User: The target is an acyl-CoA thioesterase from the Terrabacteria group.

Target sequence: MEMEKRKVSDSIVETVHMVRPQHLNASDRLFGGALMQWIDEVAGMVAKRHTRRNVITASVDSLSFLRGAYVKDTVVIIGKVTYVGNTSMEVKVDTYVEALSGERTPINHAYFTMVALDKNDRPVRVPRLELETEEEKEEWDKGEKRRELRMMRKEEGL

Starting nanobody sequence: QVQLVESGGGLVQPGGSLRLSCAASGIIFRVAHMGWYRQAPGKQRELVARSNPFGNIDYADSVKGRFTISRDNDKSTVYLQMNSLKPEDTAVYYCNIMRFNLRTEEISHSWGQGTQVTVSS

In silico complex, binder last:
């Protein structure tokens, strides 16, 4: 049986948002809910590109924000697949504030577990991940460890 | 144990509006994938709307622009605002939680009892 493979680069998503007044909380910072929605959208787009299937977010690791973002800030969100299981994939989503110089300062790093679904909302096998660079191979090894830890911690699924 | 209790169904004329509510208990509501499905007589149950915990929403094509799903985490309640109702919207509407088990890789659903919506002149 021939297994379908996709490159990491085939599904990378980069989005750019300008922080506007409607995105702010009462303290004039980017509202965490708005940012979380943008990050989840990126994770979903990556998973859809990798699988060509409907997807759901099964879990998210490490959603702590390193720093805030403010009105008129440019927020850059980049997602890529780092590991695949049977019906699931891990998507790393990195979030930055980009200065006028082009310098990017990280504000969040998150790992999403995304699951591919068929037309009946049942999990389906996802394509294997073709690793091209040493960085991708390293992320795969770390992703395997993250998945093992995630499974050891879970007593109830989301 | 998960419990879902729907309310807000009823009889309405075409073009009218209804708001369905679903109170959830026995779960961590803030992180739940909440949805509404419907089933007309003689038809299969179909997705109407699903809200993920991050605010991203999926609607059936047949209800886009007319129905709005929303959630209130403080009340552990999900809502379906149904506007511009048509006779084709007549069905029993079910509140739903969809969960994925990371270890078994299985999806499970929890269902409410359903609430009848009837659209007729």
């Amino acid at each position: 049986m021939e297994m379908e493979k996709r490159k990491v680069s085939d599904s990378i998503v980069e989005t750019v948002h300008m922080v506007r007044p409607q995105h702010l909380n009462a303290s004039d910072r980017l509202f965490g809910g708005a940012l979380m929605q943008w990050i989840d959208e990126v994770a979903g787009m990556v998973a859809k590109r990798h699988t060509r299937r409907n997807v759901i977010t099964a879990s998210v690791d490490s959603l702590s924000f390193l720093r805030g973002a403010y009105v008129k800030d440019t927020v850059v969100i980049i997602g890529k697949v780092t590991y695949v299981g049977n019906t699931s994939m891990e998507v790393k989503v990195d979030t930055y504030v980009e200065a006028l110089s082009g310098e990017r300062t990280p504000i969040n790093h998150a790992y999403f577990t995304m699951v591919a679904l068929d037309k009946n909302d049942r999990p389906v096998r996802v394509p294997r991940l073709e690793l091209e660079t040493e960085e991708e191979k390293e992320e795969w090894d770390k992703g395997e460890k993250r998945r093992e830890l995630r499974m050891m911690r879970k007593e109830e699924g989301l | 144990q998960v419990q879902l209790v729907e309310s807000g169904g009823g009889l309405v004329q075409p073009g009218g509006s209804l708001r369905l509510s679903c109170a959830a208990s026995g779960i961590i509501f803030r992180v739940a994938h909440m949805g509404w499905y419907r089933q007309a007589p003689g038809k299969q149950r179909e997705l109407v709307a699903r809200s993920n915990p991050f605010g991203n929403i999926d609607y059936a094509d047949s209800v886009k622009g007319r129905f709005t799903i929303s959630r209130d985490n403080d009340k552990s309640t999900v809502y379906l605002q149904m506007n511009s109702l048509k006779p084709e919207d007549t069905a029993v509407y079910y509140c739903n939680i969809m969960r994925f088990n990371l270890r078994t890789e299985e999806i499970s659903h929890s269902w409410g009892q359903g609430t009848q919506v009837t659209v007729s002149s």

All complexes here are computed models, and the binding outcomes are predicted from them rather than measured.

Numbering each chain sequentially, what happens with the binder edits R to N at position 99 and E to D at position 105?

Expert: Predicted binding is reduced, so the starting design stays as the reference. In CDR3, E105 hydrogen-bonds to target T87 and forms a salt bridge with target R147. Aspartate keeps the charge but loses these bonds, probably for lack of reach. Position 99 also gives up a faint contact with target L158, so neither edit can be blamed alone.

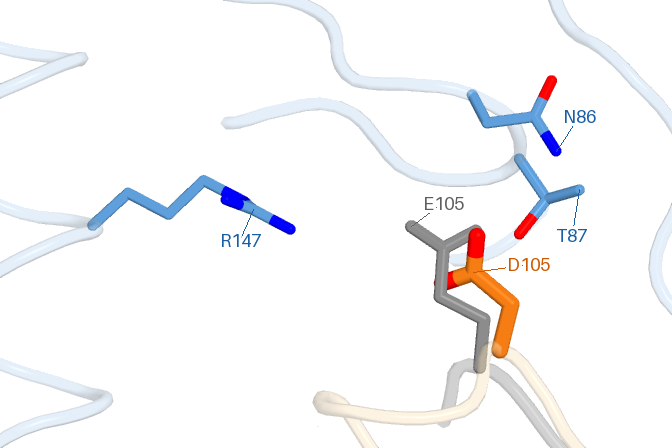
E to D at position 105 is shown with the old side chain gray, the new one orange, and target N86, T87 and R147 blue. These views use one predicted model apiece and draw its polar contacts as dashes; the text counts only contacts that most of the models share.

User: What about R to N at position 50 with F to L at position 100?

Expert: This mutant is predicted to bind far worse. In the reference, R50 pairs with target D121, and F100 rests against target A58, V115 and P123. The mutant cannot be placed reliably on the target, so losing the charge and the ring is only a plausible explanation.

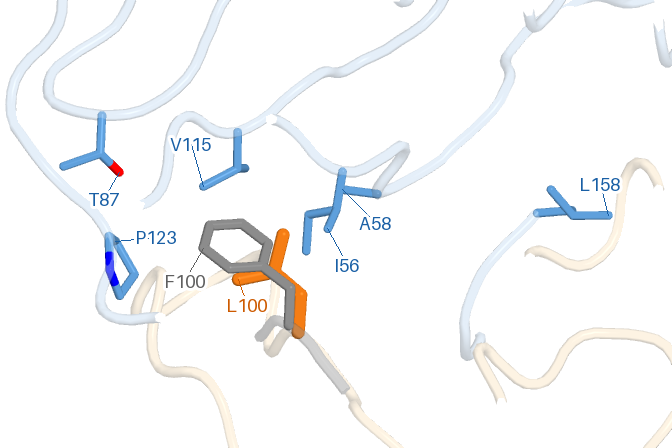
F to L at position 100 appears with target A58, V115 and P123.

User: And M to L at position 98 with I to V at position 107?

Expert: Predicted binding is improved, and this mutant becomes the reference. Position 98 trades contact with target I56 for target D121, while the smaller V107 keeps target P123 but leaves L117. Binder H33 and H109 gain packing against target T57 and D121, respectively. The pair may let neighboring side chains settle closer, though their separate effects are unknown.

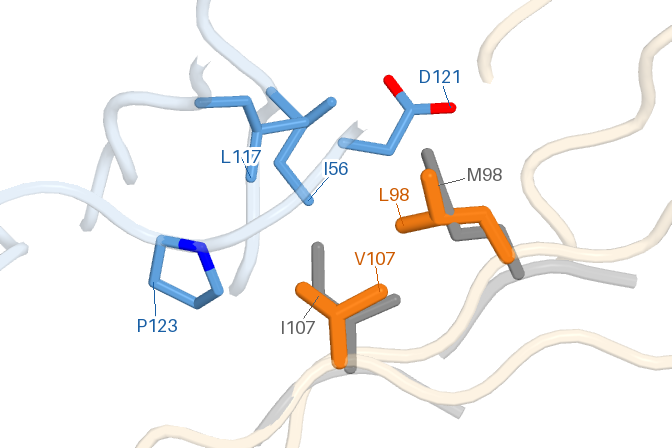
M to L at position 98 and I to V at position 107 are drawn with target I56, L117, D121 and P123.

User: How does F to L at position 54 fare with F to D at position 100?

Expert: It is predicted to bind much worse. F54 in CDR2 lies against target M36, D40, T57, V60 and F112, and F100 against target A58 and V115. No dependable arrangement emerges for the mutant, but removing both rings and putting a charge by a nonpolar patch is likely costly.

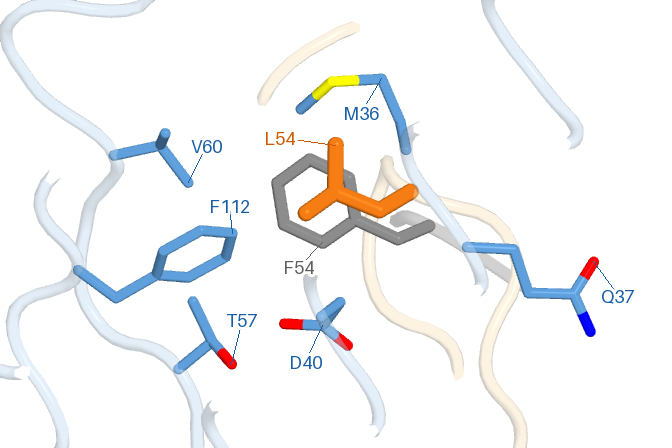
F to L at position 54 is shown with target M36, V60 and F112.

User: What does N to Y at position 52 do?

Expert: Predicted binding is sharply reduced. N52 hydrogen-bonds to target D40, whereas tyrosine only grazes target V55 and I56. Binder H33 and N56 also lose their bonds to the target backbone at T57 and Q37, suggesting that the bulky ring disrupts its surroundings.

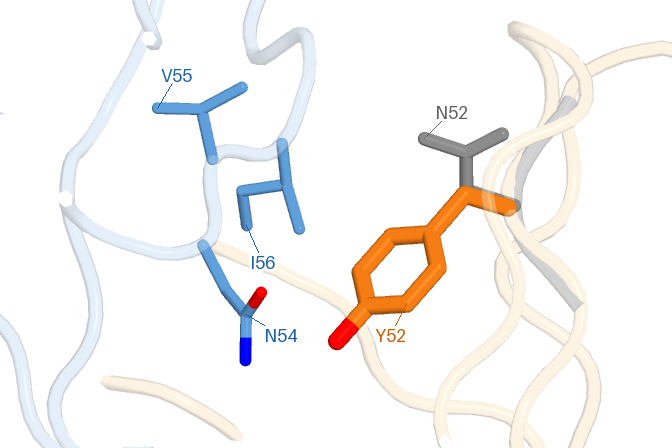
N to Y at position 52 appears with target N54, V55 and I56, with the old binder overlaid on the new pose.

User: What about N to I at position 56?

Expert: The mutant is predicted to bind far worse. In CDR2, N56 hydrogen-bonds to the target's D40 and Q37 backbone and leans on its E41. Isoleucine has no polar side-chain group for those bonds and merely brushes D40.

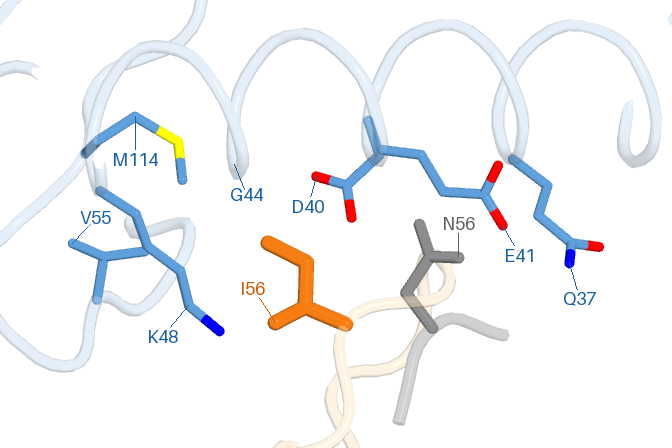
N to I at position 56 is drawn with target Q37, D40 and E41.

User: And N to L at position 56?

Expert: Predicted binding is again greatly reduced. Leucine sits against target D40 and E41 and makes a backbone hydrogen bond to D40, while binder N52 gains a bond to target T57. However, the bond to the target's Q37 backbone is gone. Both replacements suggest that nonpolar packing cannot substitute for the asparagine amide.

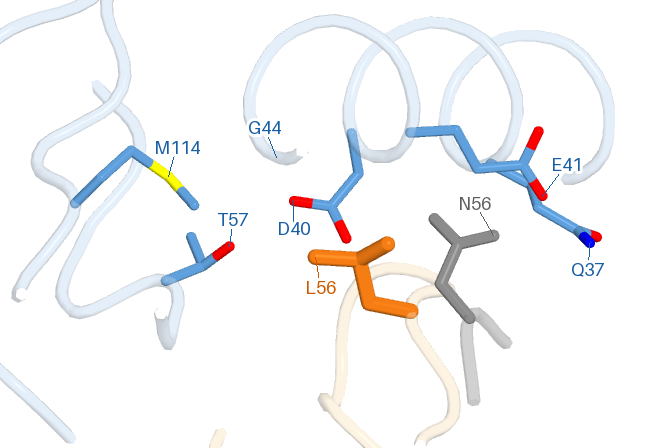
N to L at position 56 is shown with target Q37, D40, E41 and T57.

User: What comes of H to F at position 33 with E to T at position 105?

Expert: This pair is predicted to bind worse. In CDR1, F33 still touches target T57 but lacks histidine's ring nitrogens for bonding to its backbone. T105 loses the links to target T87 and R147 and only skims P123. Either loss could matter, and new contact between binder F100 and target I56 does not compensate.

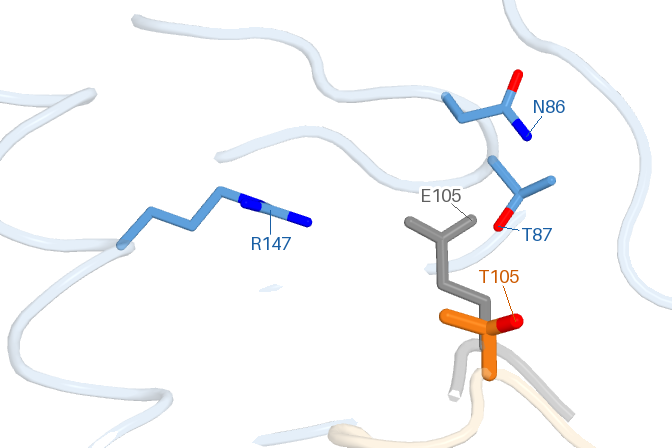
E to T at position 105 appears with target N86, T87 and R147.

User: How about L to S at position 98?

Expert: Predicted binding is reduced by a wide margin. L98 rests against target D121, while serine makes no lasting target contact, although binder Y37 gains packing on D121. The small polar side chain may leave a gap that leucine fills.

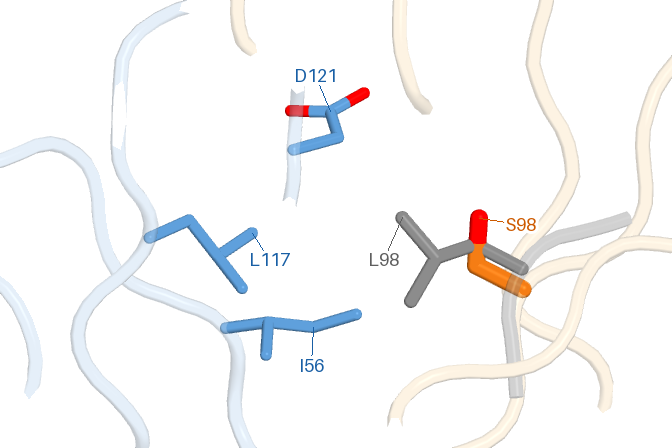
L to S at position 98 is drawn with target I56, L117 and D121.

User: What happens with G to Y at position 55 and E to M at position 105?

Expert: The mutant is predicted to bind worse. G55 makes a backbone hydrogen bond to target Q37, whereas tyrosine finds no stable partner. Uncharged M105 loses the bonds to target T87 and R147. The binder also shifts, and its N52 and N56 lose bonds to target D40 and the Q37 backbone, respectively. Which edit drives this is unclear.

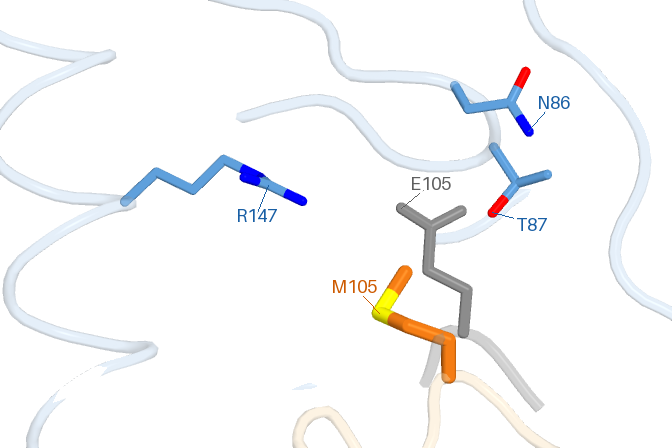
E to M at position 105 is shown with target N86, T87 and R147.

User: And I to D at position 28?

Expert: Predicted binding is essentially unchanged, so the reference keeps I28. Neither residue at this CDR1 position consistently touches the target, which probably explains why the charge is tolerated.

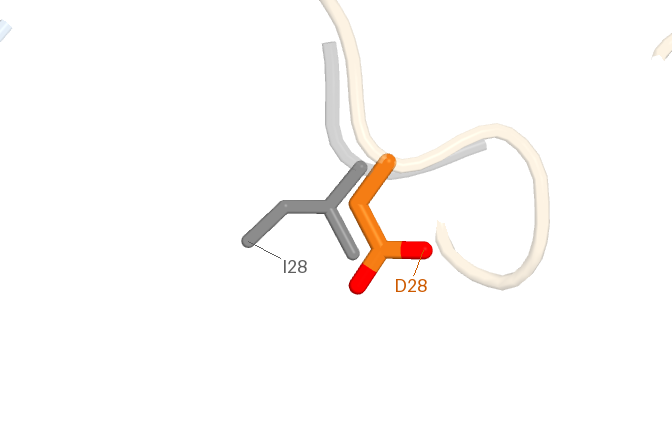
I to D at position 28 is shown, with no target residue near enough to draw.

User: What about L to F at position 102 with R to E at position 103?

Expert: Predicted binding is reduced. Position 102 moves from target R150 to target A58, S59 and T113. R103 forms a salt bridge with target E155, whereas E103 only lies against target K154. Binder E105 also loses its bond to the target's T87 backbone. Reversing the charge near E155 may hurt, but that edit is not isolated.

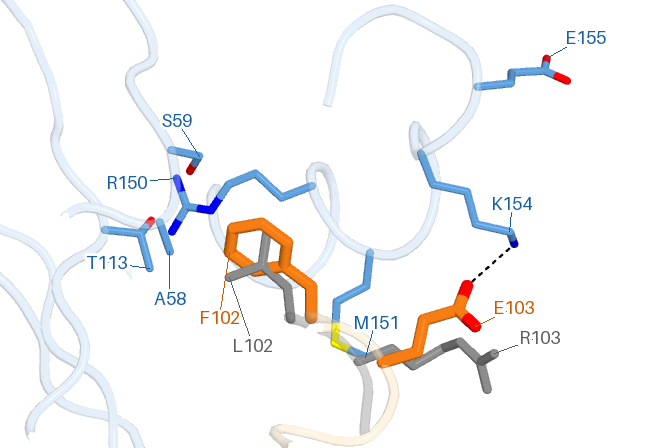
L to F at position 102 and R to E at position 103 appear with target A58, R150, K154 and E155.

User: What does F to T at position 54 do?

Expert: It is predicted to bind far worse. Threonine gains a hydrogen bond to target D40 but abandons the ring's contacts with target M36, T57, V60 and F112. This largely nonpolar patch seems to need a bulky hydrophobic partner.

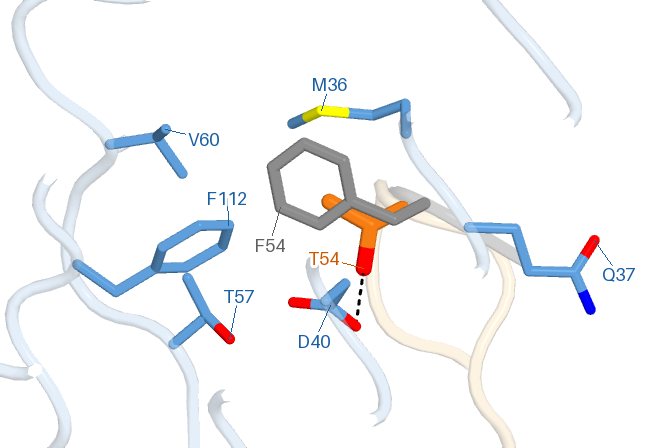
F to T at position 54 is drawn with target M36, D40, V60 and F112.

User: How does V to K at position 31 fare?

Expert: This mutant is predicted to bind better and becomes the reference. V31 has no persistent target contact, and lysine only grazes target L158. Binder H33, Y37 and L102 gain packing on target L158, D121 and S59, respectively, while E105 loses its hydrogen bonds to target T87. Lysine's own contact does not explain the gain, which may be indirect.

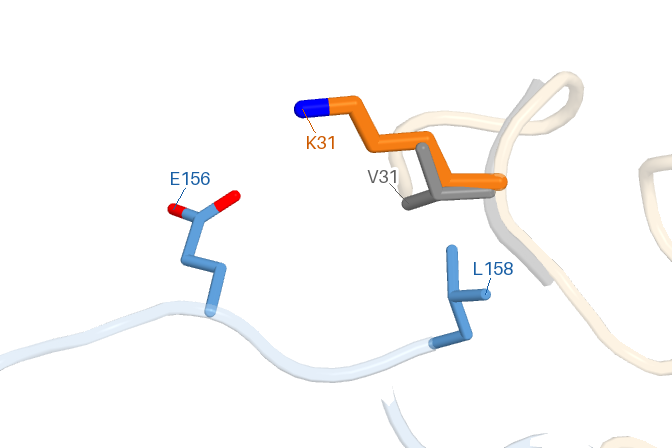
V to K at position 31 appears with target E156 and L158.

User: And F to I at position 29 with F to Y at position 100?

Expert: Predicted binding is improved, and both edits enter the reference. Position 29 makes no regular target contact before or after. Y100 keeps the packing against target A58 and V115 and adds backbone-to-backbone hydrogen bonds with target G157 and L158. Securing the target's C-terminal end may help, but those bonds do not involve the new hydroxyl, and neither edit earns the credit alone.

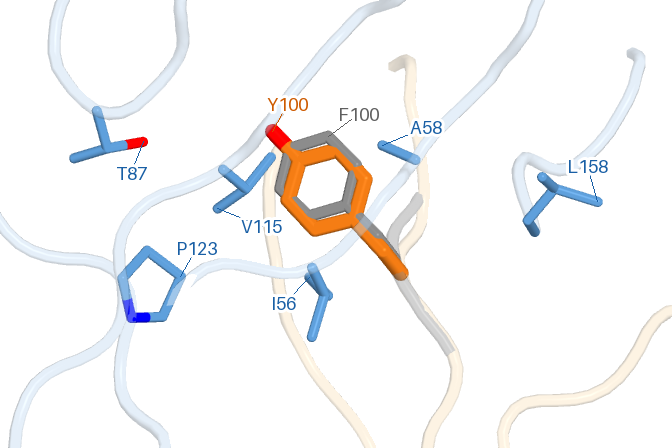
F to Y at position 100 is shown with target A58, V115 and L158.

User: Which design comes out best overall?

Expert: The current reference, which is predicted to bind far better than the start. It carries I29, K31, L98, Y100 and V107.

Final sequence: QVQLVESGGGLVQPGGSLRLSCAASGIIIRKAHMGWYRQAPGKQRELVARSNPFGNIDYADSVKGRFTISRDNDKSTVYLQMNSLKPEDTAVYYCNILRYNLRTEEVSHSWGQGTQVTVSS

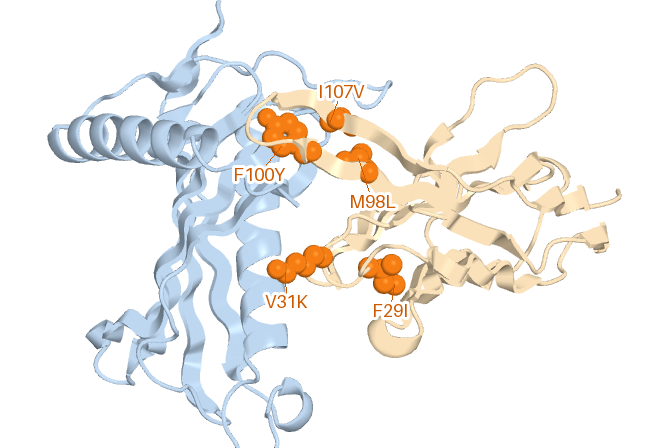
The final complex shows the target in pale blue and the binder in pale orange, with side chains that differ from the start as orange spheres.

User: What does this target want from a binder?

Expert: The predictions most clearly favor a CDR2 with a large hydrophobic ring, F54, against target M36 and V60, flanked by the small amides N52 and N56 bonding around target Q37 and D40. In CDR3, they strongly prefer leucine to serine at 98, although L98 is not among the final direct contacts.

With less certainty, since the evidence comes from paired edits, they favor an aromatic residue at 100 against target A58 and V115, a compact hydrophobe at 107 by target P123, and histidine at 33 for the target's T57 backbone. The same caution applies to the complementary charges, R50 for target D121 and E105 for target R147. Lysine is preferred to valine at 31, near the target's C-terminus.

The predictions argue against bulk at 52, nonpolar side chains at 56, small polar ones at 54 or 98, and, more tentatively, shortening, neutralizing or reversing the charged side chains that form salt bridges.